Target, a putative nitrogen regulatory IIA protein (enzyme IIA-ntr) from Lentisphaera: MNLINYIDRQRVIFLEANEINSALEEMVEASREKVNNSDNFLQALINREELMSTGFGFGIAYPHAKTPDIDEFFITIGISKAGIDWKSFDQKDAQLIFMIGGPDGQQDIYLKLLAGLSSFLKNSQLHDQLTNFCEDIDSFYQFIVKNLN

Starting antibody Fv: VH: EVQLVESGPALVKPTQTLTLTCSFSGFSLNKEFSNFSWIRQPPGKALEWLALISTIDGAEYITYSSSLKTRLTISKDTSKSQVVLTMTNMDPVDTATYYCARGRLGYSPFLFLFDLWGRGTLVTVSS VL: QPVLTQPPSASGTPGQRVTISCSGSSSSLGFYIISWYQQVPGTAPKLLIYGDNIRPSGVPDRFSGSKSATSASLAISGLQSEDEADYYCAATDGSLGSSVVFGGGTKLTVL

Computed backbone of the complex, before any changes:
């Protein structure tokens, strides 16, 4: 599974939101070319968060949902300089948010994406560099391209 | 209230297959999220993790201790509120108290901690 | 998975502070998530600390956890006679289907 195939520089954005739902709204808007009905996808993300928070810990969150309104899997990345309370186990605010969207019915691809992202997020060097990435989105994107292969 | 109860034979002969059942009450298995492990402790010795069965976003994950994986099978039955461990080819060194534990998924589905333990059941392997 | 090394024993007197260490064998613990368990003889283990340093509800605030790049520590302040027990650290990387490793345990004696 090569995660870089699901990422695009135009879907890497700075977030202005201070709360989960507002951040998800910004990220869904940045993903509008990948989603046939943005309101449905946003609601699916919110419903998934209410079941169990997607806060990974270490300053990271990975919101995700499937919906019939998406044809192909994709990842959108949000960067929050101030951090957002994503209800993580370590009580650290999330500064780096990896949002995953995908179609219904392709469970094997969906699970492989979640597992691949989780494996990547374990890398402590990403956590150590969050402050630098919050200041330079292009530098962050180049780091991602280099390390996701 | 909320509890886990291990059941199974107290005595097993060498080469036999051990089947242990963990019954839980005070909560039901969530189809989307659950996390259970089996852990054993030989008399006077350290805890040893054996196996995990979890459900995350409706997908099931099973992991076994690498040294014992060829001997272990874990499953769950949501309709019976049970998690089952099977261990083949029992040997006297497998004599231990066997615990069932619930992994609590805190704020992250990847967080793995044991916030609820059964009382344990002693299994003696002897001819 | 790391091998977690704990001292086999520790001791202290009532009212003192005791620290129990948990060291990784060959690699950084920085990415691993550490939890601590108390086991009073003859009973099942009980969760004391999760997420490296978080106390679950009902655990006294005299128990605290910390972690560095190479080791984790459980500190017990205001030591009490009922703290005499075995203490285990555990590590996981939190990935899907990740395994769990326990340390060898530390027997704490309250003098």
């Amino acid at each position: 599974m090569n995660l870089i195939n699901y990422i695009d520089r135009q879907r890497v954005i700075f977030l202005e939101a201070n709360e989960i739902n507002s951040a998800l709204e910004e990220m869904v808007e940045a993903s509008r070319e990948k989603v046939n009905n943005s309101d449905n996808f946003l609601q699916a993300l919110i419903n998934r968060e209410e079941l169990m928070s997607t806060g990974f810990g270490f300053g990271i969150a990975y919101p995700h949902a499937k919906t019939p309104d998406i044809d192909e899997f994709f990842i959108t990345i949000g960067i929050s300089k101030a951090g957002i309370d994503w209800k993580s186990f370590d009580q650290k605010d999330a500064q780096l948010i990896f949002m995953i969207g995908g179609p219904d019915g392709q469970q094997d691809i969906y699970l492989k994406l979640l597992a691949g992202l989780s494996s990547f997020l374990k890398n402590s060097q990403l956590h150590d560099q969050l402050t630098n990435f919050c200041e330079d989105i292009d530098s962050f994107y180049q780091f991602i391209v280099k390390n996701l292969n | 209230e909320v509890q886990l109860v291990e059941s199974g034979p107290a005595l097993v002969k060498p080469t036999q297959t051990l089947t242990l059942t963990c019954s839980f009450s005070g909560f039901s298995l969530n189809k989307e999220f659950s996390n259970f492990s089996w852990i054993r402790q030989p008399p006077g010795k350290a805890l040893e993790w054996l196996a995990l069965i979890s459900t995350i976003d409706g997908a099931e994950y099973i992991t076994y201790s690498s040294s014992l994986k060829t001997r272990l099978t874990i499953s769950k039955d949501t309709s019976k509120s049970q998690v089952v461990l099977t261990m083949t080819n029992m040997d006297p060194v497998d004599t231990a108290t066997y615990y069932c534990a619930r992994g609590r998924l805190g704020y992250s589905p990847f967080l793995f901690l044991f916030d609820l333990w059964g009382r344990g059941t002693l299994v003696t392997v002897s001819s | 998975q790391p091998v977690l090394t704990q001292p086999p024993s520790a001791s202290g007197t009532p009212g003192q502070r005791v620290t129990i260490s948990c060291s990784g064998s060959s690699s950084s613990l920085g990415f691993y998530i550490i939890s601590w368990y108390q086991q009073v003889p003859g009973t099942a283990p009980k969760l004391l600390i999760y997420g490296d340093n978080i106390r679950p509800s009902g655990v006294p605030d005299r128990f605290s956890g910390s972690k560095s790049a190479t080791s984790a520590s459980l500190a017990i302040s205001g030591l009490q006679s009922e703290d005499e027990a075995d203490y285990y650290c555990a590590a996981t990387d939190g990935s899907l289907g990740s395994s769990v490793v326990f340390g060898g345990g530390t027997k704490l004696t309250v003098l």

The site combined target loop residues, notably M52 to F58 and K87 to F89, with Y62, H64 and helical residues including R48, L111, A115, K122 and D128. Initially, heavy D57 formed a salt bridge with target R48 and a hydrogen bond to H64, while heavy F33 lay against target R48, L51 and M52. CDR-H3 covered target M52, F56, F89 and S118, and light L96 met target A115.

Binder residues are labelled heavy or light and numbered sequentially along each chain; all other residues belong to the target. All structures and binding effects were computed, and none was measured experimentally.

## Round 1

With heavy Y107N, heavy S108T and light G30R, predicted binding improved over the starting sequence. In CDR-H3, heavy Y107 had rested on target F89, whereas asparagine contacted S53 and hydrogen-bonded to the K87 backbone. Heavy T108 kept the serine's contact with target F56 and added G55. In CDR-L1, light R30 formed a salt bridge with target D128, where glycine had no stable partner. All three were carried into the parent sequence, the best design so far, although their contributions could not be separated.

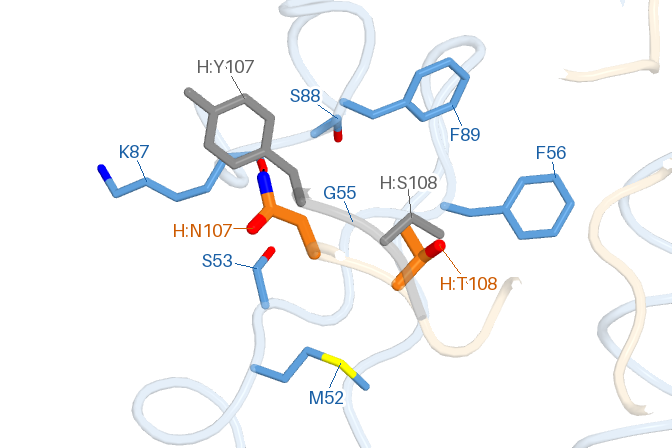
Heavy Y107N and S108T near target S53, G55, F56, K87 and F89, with old side chains gray, new ones orange and target residues blue. Only one of the repeated predictions is pictured each time, with dashes for its possible hydrogen bonds; the text goes by what most predictions agree on, which may be fewer bonds.

## Round 2

The next substitution was heavy I56S, and predicted binding worsened. This CDR-H2 isoleucine had only grazed target L111, and serine similarly grazed Q107. Light L96 also lost contact with target A115, suggesting an indirect effect on how the antibody sat. Isoleucine was retained.

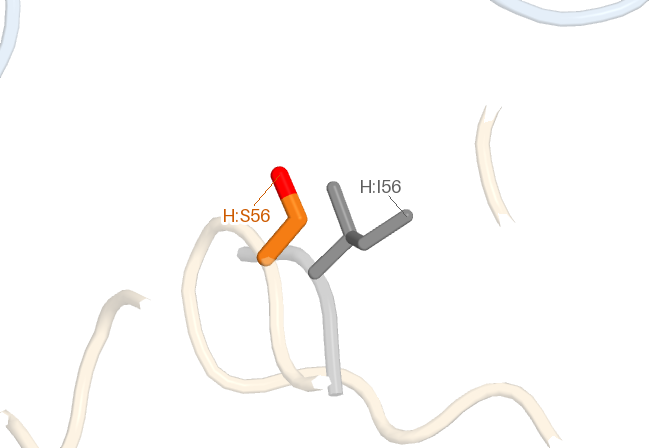
Heavy I56S, with no target residue close enough to be drawn.

## Round 3

The predicted affinity conferred by heavy G58R, heavy A59T and light F31N fell far below that of the parent sequence. Previously, heavy G58 had skimmed target Q107, heavy A59 had fitted against Q107 and L111, and light F31 had lain on S124 and H127. The variant could not be placed reliably and was dropped. Crowding in CDR-H2 and loss of aromatic packing in CDR-L1 were both plausible causes.

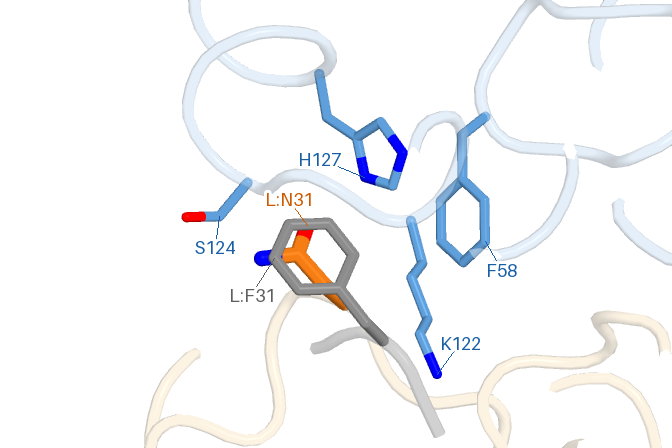
Light F31N with target F58, K122, S124 and H127.

## Round 4

With heavy G58V, heavy P109R and light G94D, predicted binding deteriorated sharply. In the parent sequence, heavy P109 contacted target Y62, while heavy G58 and light G94 lay just within reach of target Q107 and S118, respectively. No dependable pose emerged to explain the loss, though two new charges and added bulk at two glycines may have been hard to accommodate. None was kept.

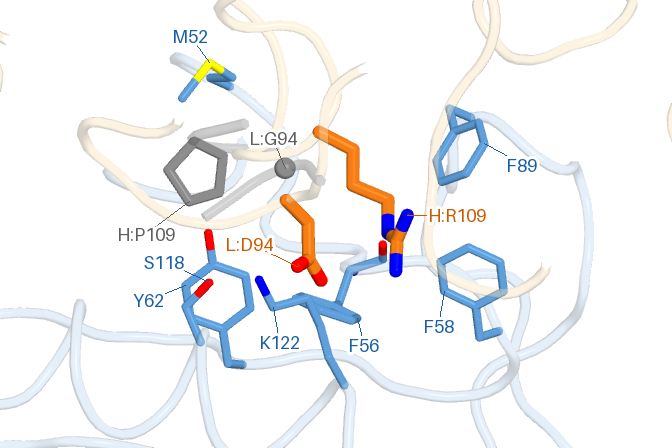
Heavy P109R and light G94D laid onto the parent pose, near target F56, Y62, S118 and K122.

## Round 5

For heavy T108I with light L96R, predicted binding held. Heavy I108 kept the contact with target F56 but exchanged G55 for F89. Light R96 retained target A115 and lost the leucine's contact with L114. Hydrogen bonds appeared between the heavy N107 backbone and target Y62, and between light S95 and target K122. Gains and losses apparently balanced, and the parent sequence stood.

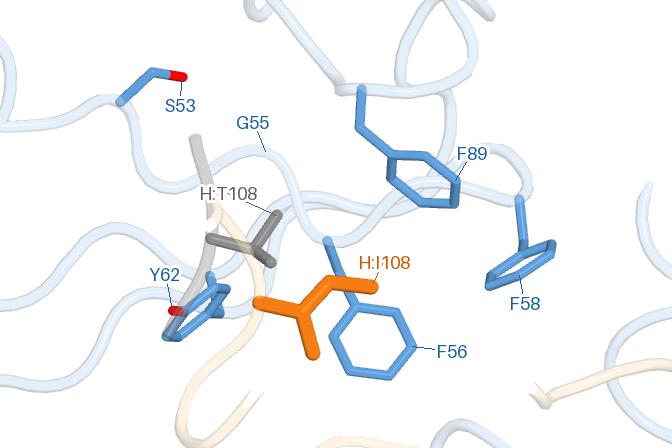
Heavy T108I with target G55, F56, Y62 and F89.

## Round 6

The computed affinity conferred by light R30N and light D93N trailed that of the parent sequence. Light N30 lost the salt bridge to target D128 and only brushed F58. In CDR-L3, light N93 still lay against target K122 but could not pair with its charge. Light L96 also lost target L114. Removing two salt bridges offered a likely explanation, without showing which mattered, and the pair was discarded.

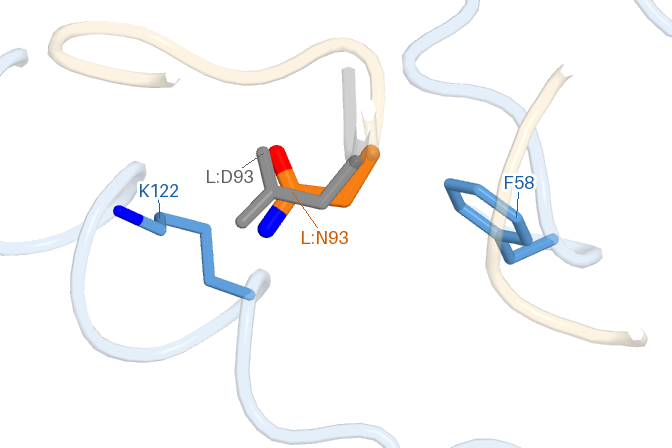
Light D93N near target F58 and K122, with the parent binder laid onto the new pose.

## Round 7

With light D93N alone, predicted binding held steady. The salt bridge to target K122 again disappeared while the packing remained. The pose shifted, bringing heavy D57 against target R48 and heavy F110 against F89, and drawing light L96 away from L114 and A115. The substitution was not adopted, but its neutrality suggested that the loss in round 6 came from light R30N, alone or in combination.

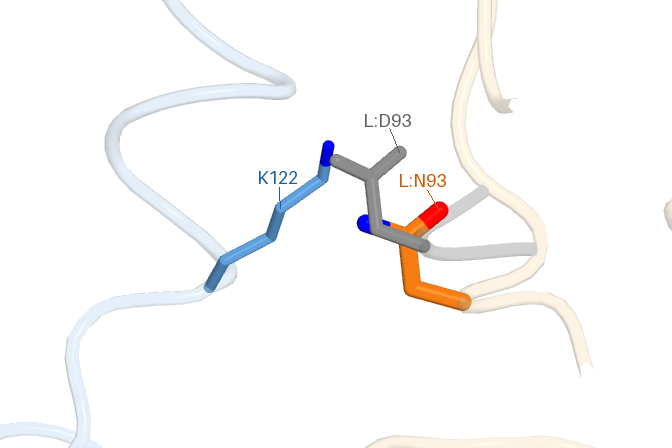
Light D93N beside target K122.

## Round 8

The substitution here was heavy G106V, and predicted binding improved greatly. Glycine had made marginal contact with target M52, and valine had no persistent target partner, so direct contact did not explain the gain. Elsewhere, heavy T108 acquired a hydrogen bond to the target G55 backbone, and light F31 reached target F58. Branched valine permits fewer backbone conformations than glycine and may have held CDR-H3 in a favorable shape. It entered the parent sequence.

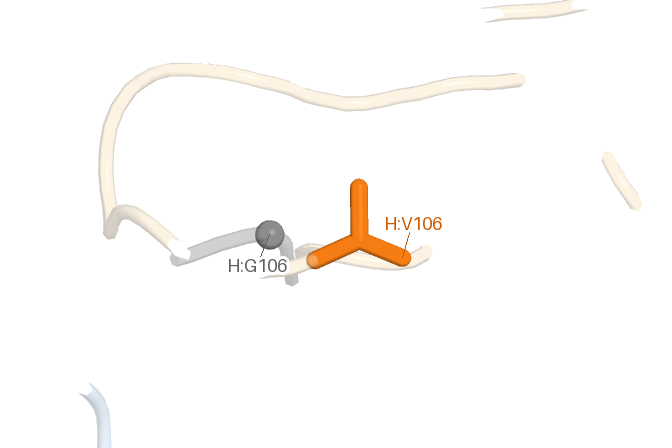
Heavy G106V, with no target residue within drawing range.

## Round 9

The modelled affinity conferred by heavy A59R fell far short of that of the parent sequence. Arginine kept the alanine's contacts with target Q107 and L111 and added a salt bridge to D108. However, heavy D57 lost both its hydrogen bond and its packing with target Y110, and heavy T108 lost its bond to G55. Fitting a long side chain against this helix seemed to cost more than the charge pair returned, and alanine stayed.

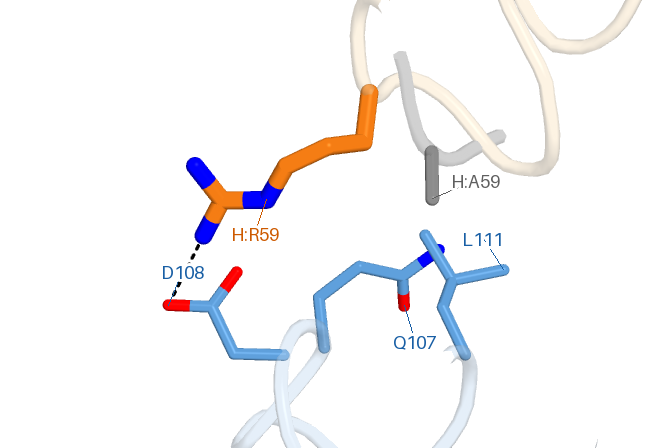
Heavy A59R with target Q107, D108 and L111.

## Round 10

With heavy N107P, predicted binding deteriorated. Asparagine contacted target F89 in this parent sequence, whereas proline contacted S53. Heavy T108 gained packing on target F56 and a hydrogen bond to its backbone, but light F31 lost target F58. Proline lacks the side-chain amide and constrains the backbone, either of which may have suited the loop poorly. It was not kept.

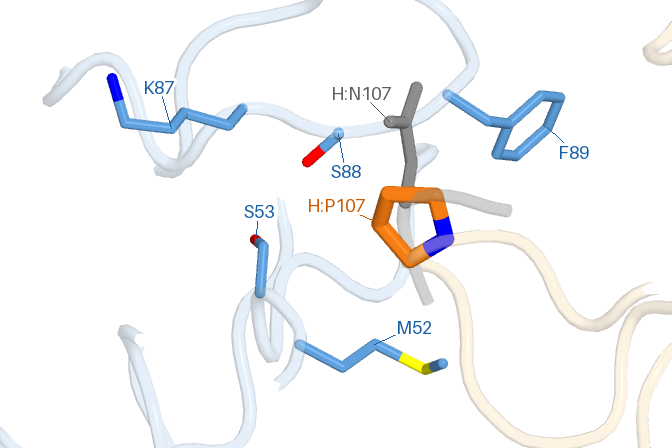
Heavy N107P with target S53, K87, S88 and F89.

## Round 11

For heavy E32A, P109I and F110D together, predicted binding worsened greatly. In CDR-H1, heavy A32 gave up a slight contact with target L51. Heavy I109 kept target Y62, added a backbone hydrogen bond to it and exchanged M52 for S118. Heavy F110 had rested on target Y62, but aspartate found no steady partner.

Although heavy V106 gained target F89, heavy A59 lost target L111, and the hydrogen bonds from heavy D57 to target Y110 and heavy T108 to target G55 disappeared. Replacing a ring with a charge beside an aromatic surface was a plausible cause, but was not isolated. The variant was dropped.

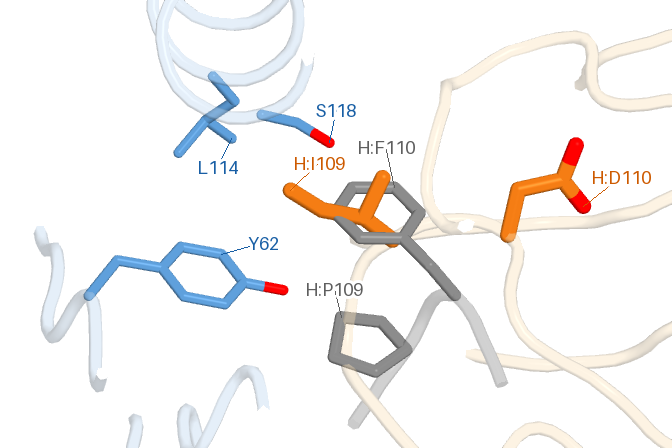
Heavy P109I and F110D near target Y62, L114 and S118, with the parent binder laid onto the new pose.

## Round 12

The expected affinity conferred by heavy N107I trailed that of the parent sequence. Isoleucine preserved the contact with target F89, but neighboring heavy T108 lost its hydrogen bond to the target G55 backbone. Together with the proline result, this suggested that nonpolar packing could not replace asparagine, which was retained.

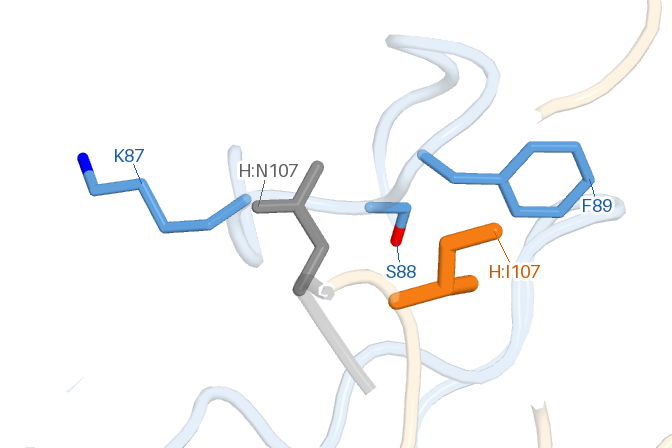
Heavy N107I with target K87, S88 and F89.

## Round 13

With heavy P109L and L113G, predicted binding improved over the parent sequence. Heavy L109 lost the proline's contact with target M52 but stayed against Y62 and formed a backbone hydrogen bond to it. Heavy position 113 had no lasting target contact before or after.

Heavy N107 gained a hydrogen bond to target S53, packing on G55 and a backbone hydrogen bond to Y62. Meanwhile, heavy T108 lost its bond to target G55, heavy F110 left target Y62, and heavy L111 left target F89. Removing a proline and adding a glycine may have let CDR-H3 settle differently. Both substitutions were carried forward, with neither tested alone.

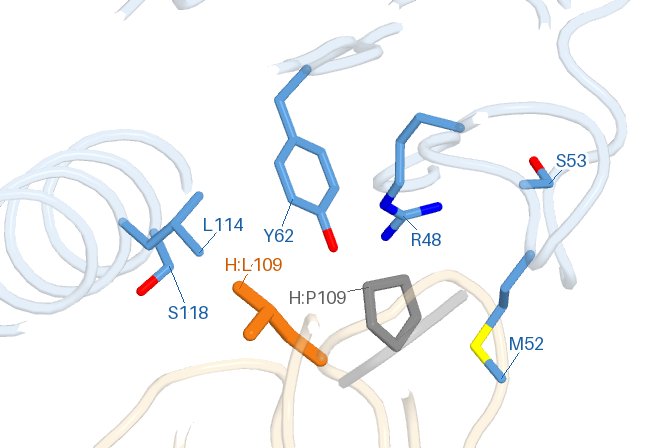
Heavy P109L with target M52, Y62, L114 and S118.

## Round 14

For heavy R104I, predicted binding held. Neither side chain at this CDR-H3 position engaged the target consistently, which fitted the tolerance for losing a charge. The parent sequence was unchanged.

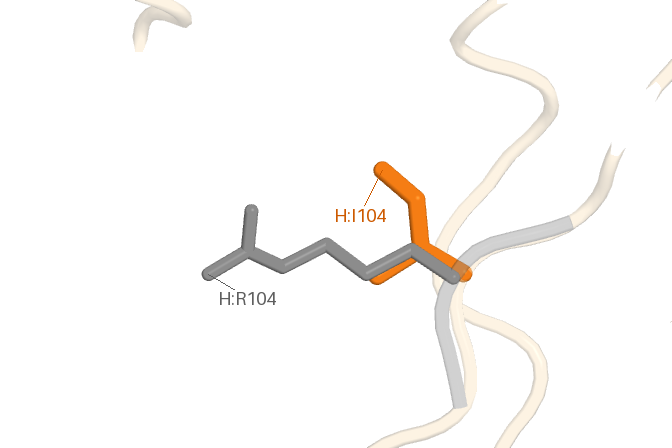
Heavy R104I, with no target residue near enough to show.

## Round 15

The predicted affinity conferred by heavy N107F, heavy F112H and light D93I lay far below that of the parent sequence. Heavy N107 had hydrogen-bonded to target S53 and the K87 and F89 backbones, heavy F112 had rested on target F89, and light D93 had paired with target K122. The variant yielded no trustworthy pose and was discarded. A phenyl ring cannot reproduce asparagine's hydrogen bonds, but the other substitutions may also have contributed.

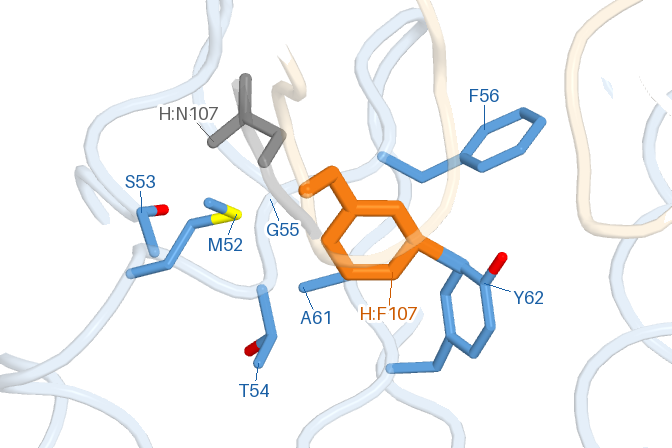
Heavy N107F with target S53, G55, F56 and Y62.

## Resulting design

The best design came from round 13 and carried heavy G106V, Y107N, S108T, P109L and L113G, plus light G30R. It was predicted to bind far better than the start, with a confidently modelled interface.

Final sequence: VH: EVQLVESGPALVKPTQTLTLTCSFSGFSLNKEFSNFSWIRQPPGKALEWLALISTIDGAEYITYSSSLKTRLTISKDTSKSQVVLTMTNMDPVDTATYYCARGRLVNTLFLFGFDLWGRGTLVTVSS VL: QPVLTQPPSASGTPGQRVTISCSGSSSSLRFYIISWYQQVPGTAPKLLIYGDNIRPSGVPDRFSGSKSATSASLAISGLQSEDEADYYCAATDGSLGSSVVFGGGTKLTVL

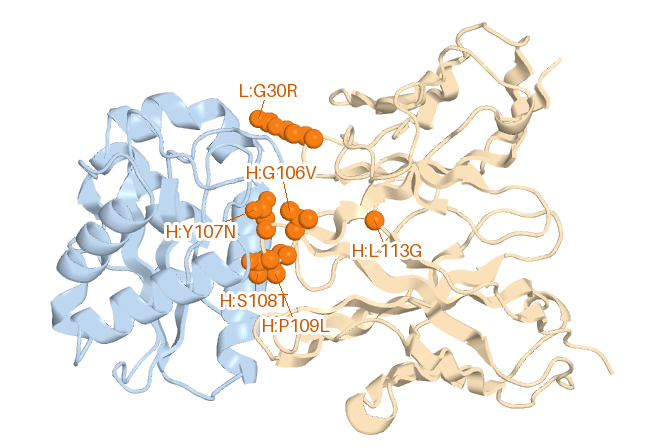
The final complex, with the target pale blue, the binder pale orange and side chains that differ from the start as orange spheres.

The predictions favored a CDR-H3 that combined hydrogen bonding with nonpolar packing. Compact polar side chains at heavy 107 and 108 engaged target R48, S53 and the K87 and F89 backbones, while heavy L109, F110 and F112 covered target Y62, F56 and F89. Valine at heavy 106, and leucine at heavy 109 paired with glycine at heavy 113, appeared to help through loop shape.

Around this core, the favored design kept acidic heavy D57 against target R48, H64 and Y110, small heavy A59 beside target Q107 and L111, and basic light R30 opposite target D128. Aromatic heavy F33 and light F31, with aliphatic light L96, supplied further packing. The charge on light D93 was dispensable on its own.

The predictions disfavored arginine at heavy 59 despite its new salt bridge, serine at heavy 56, and nonpolar replacements for heavy N107. Charges at heavy 109 or 110 and larger residues at heavy 58 also accompanied large predicted losses, although only in combination with other substitutions.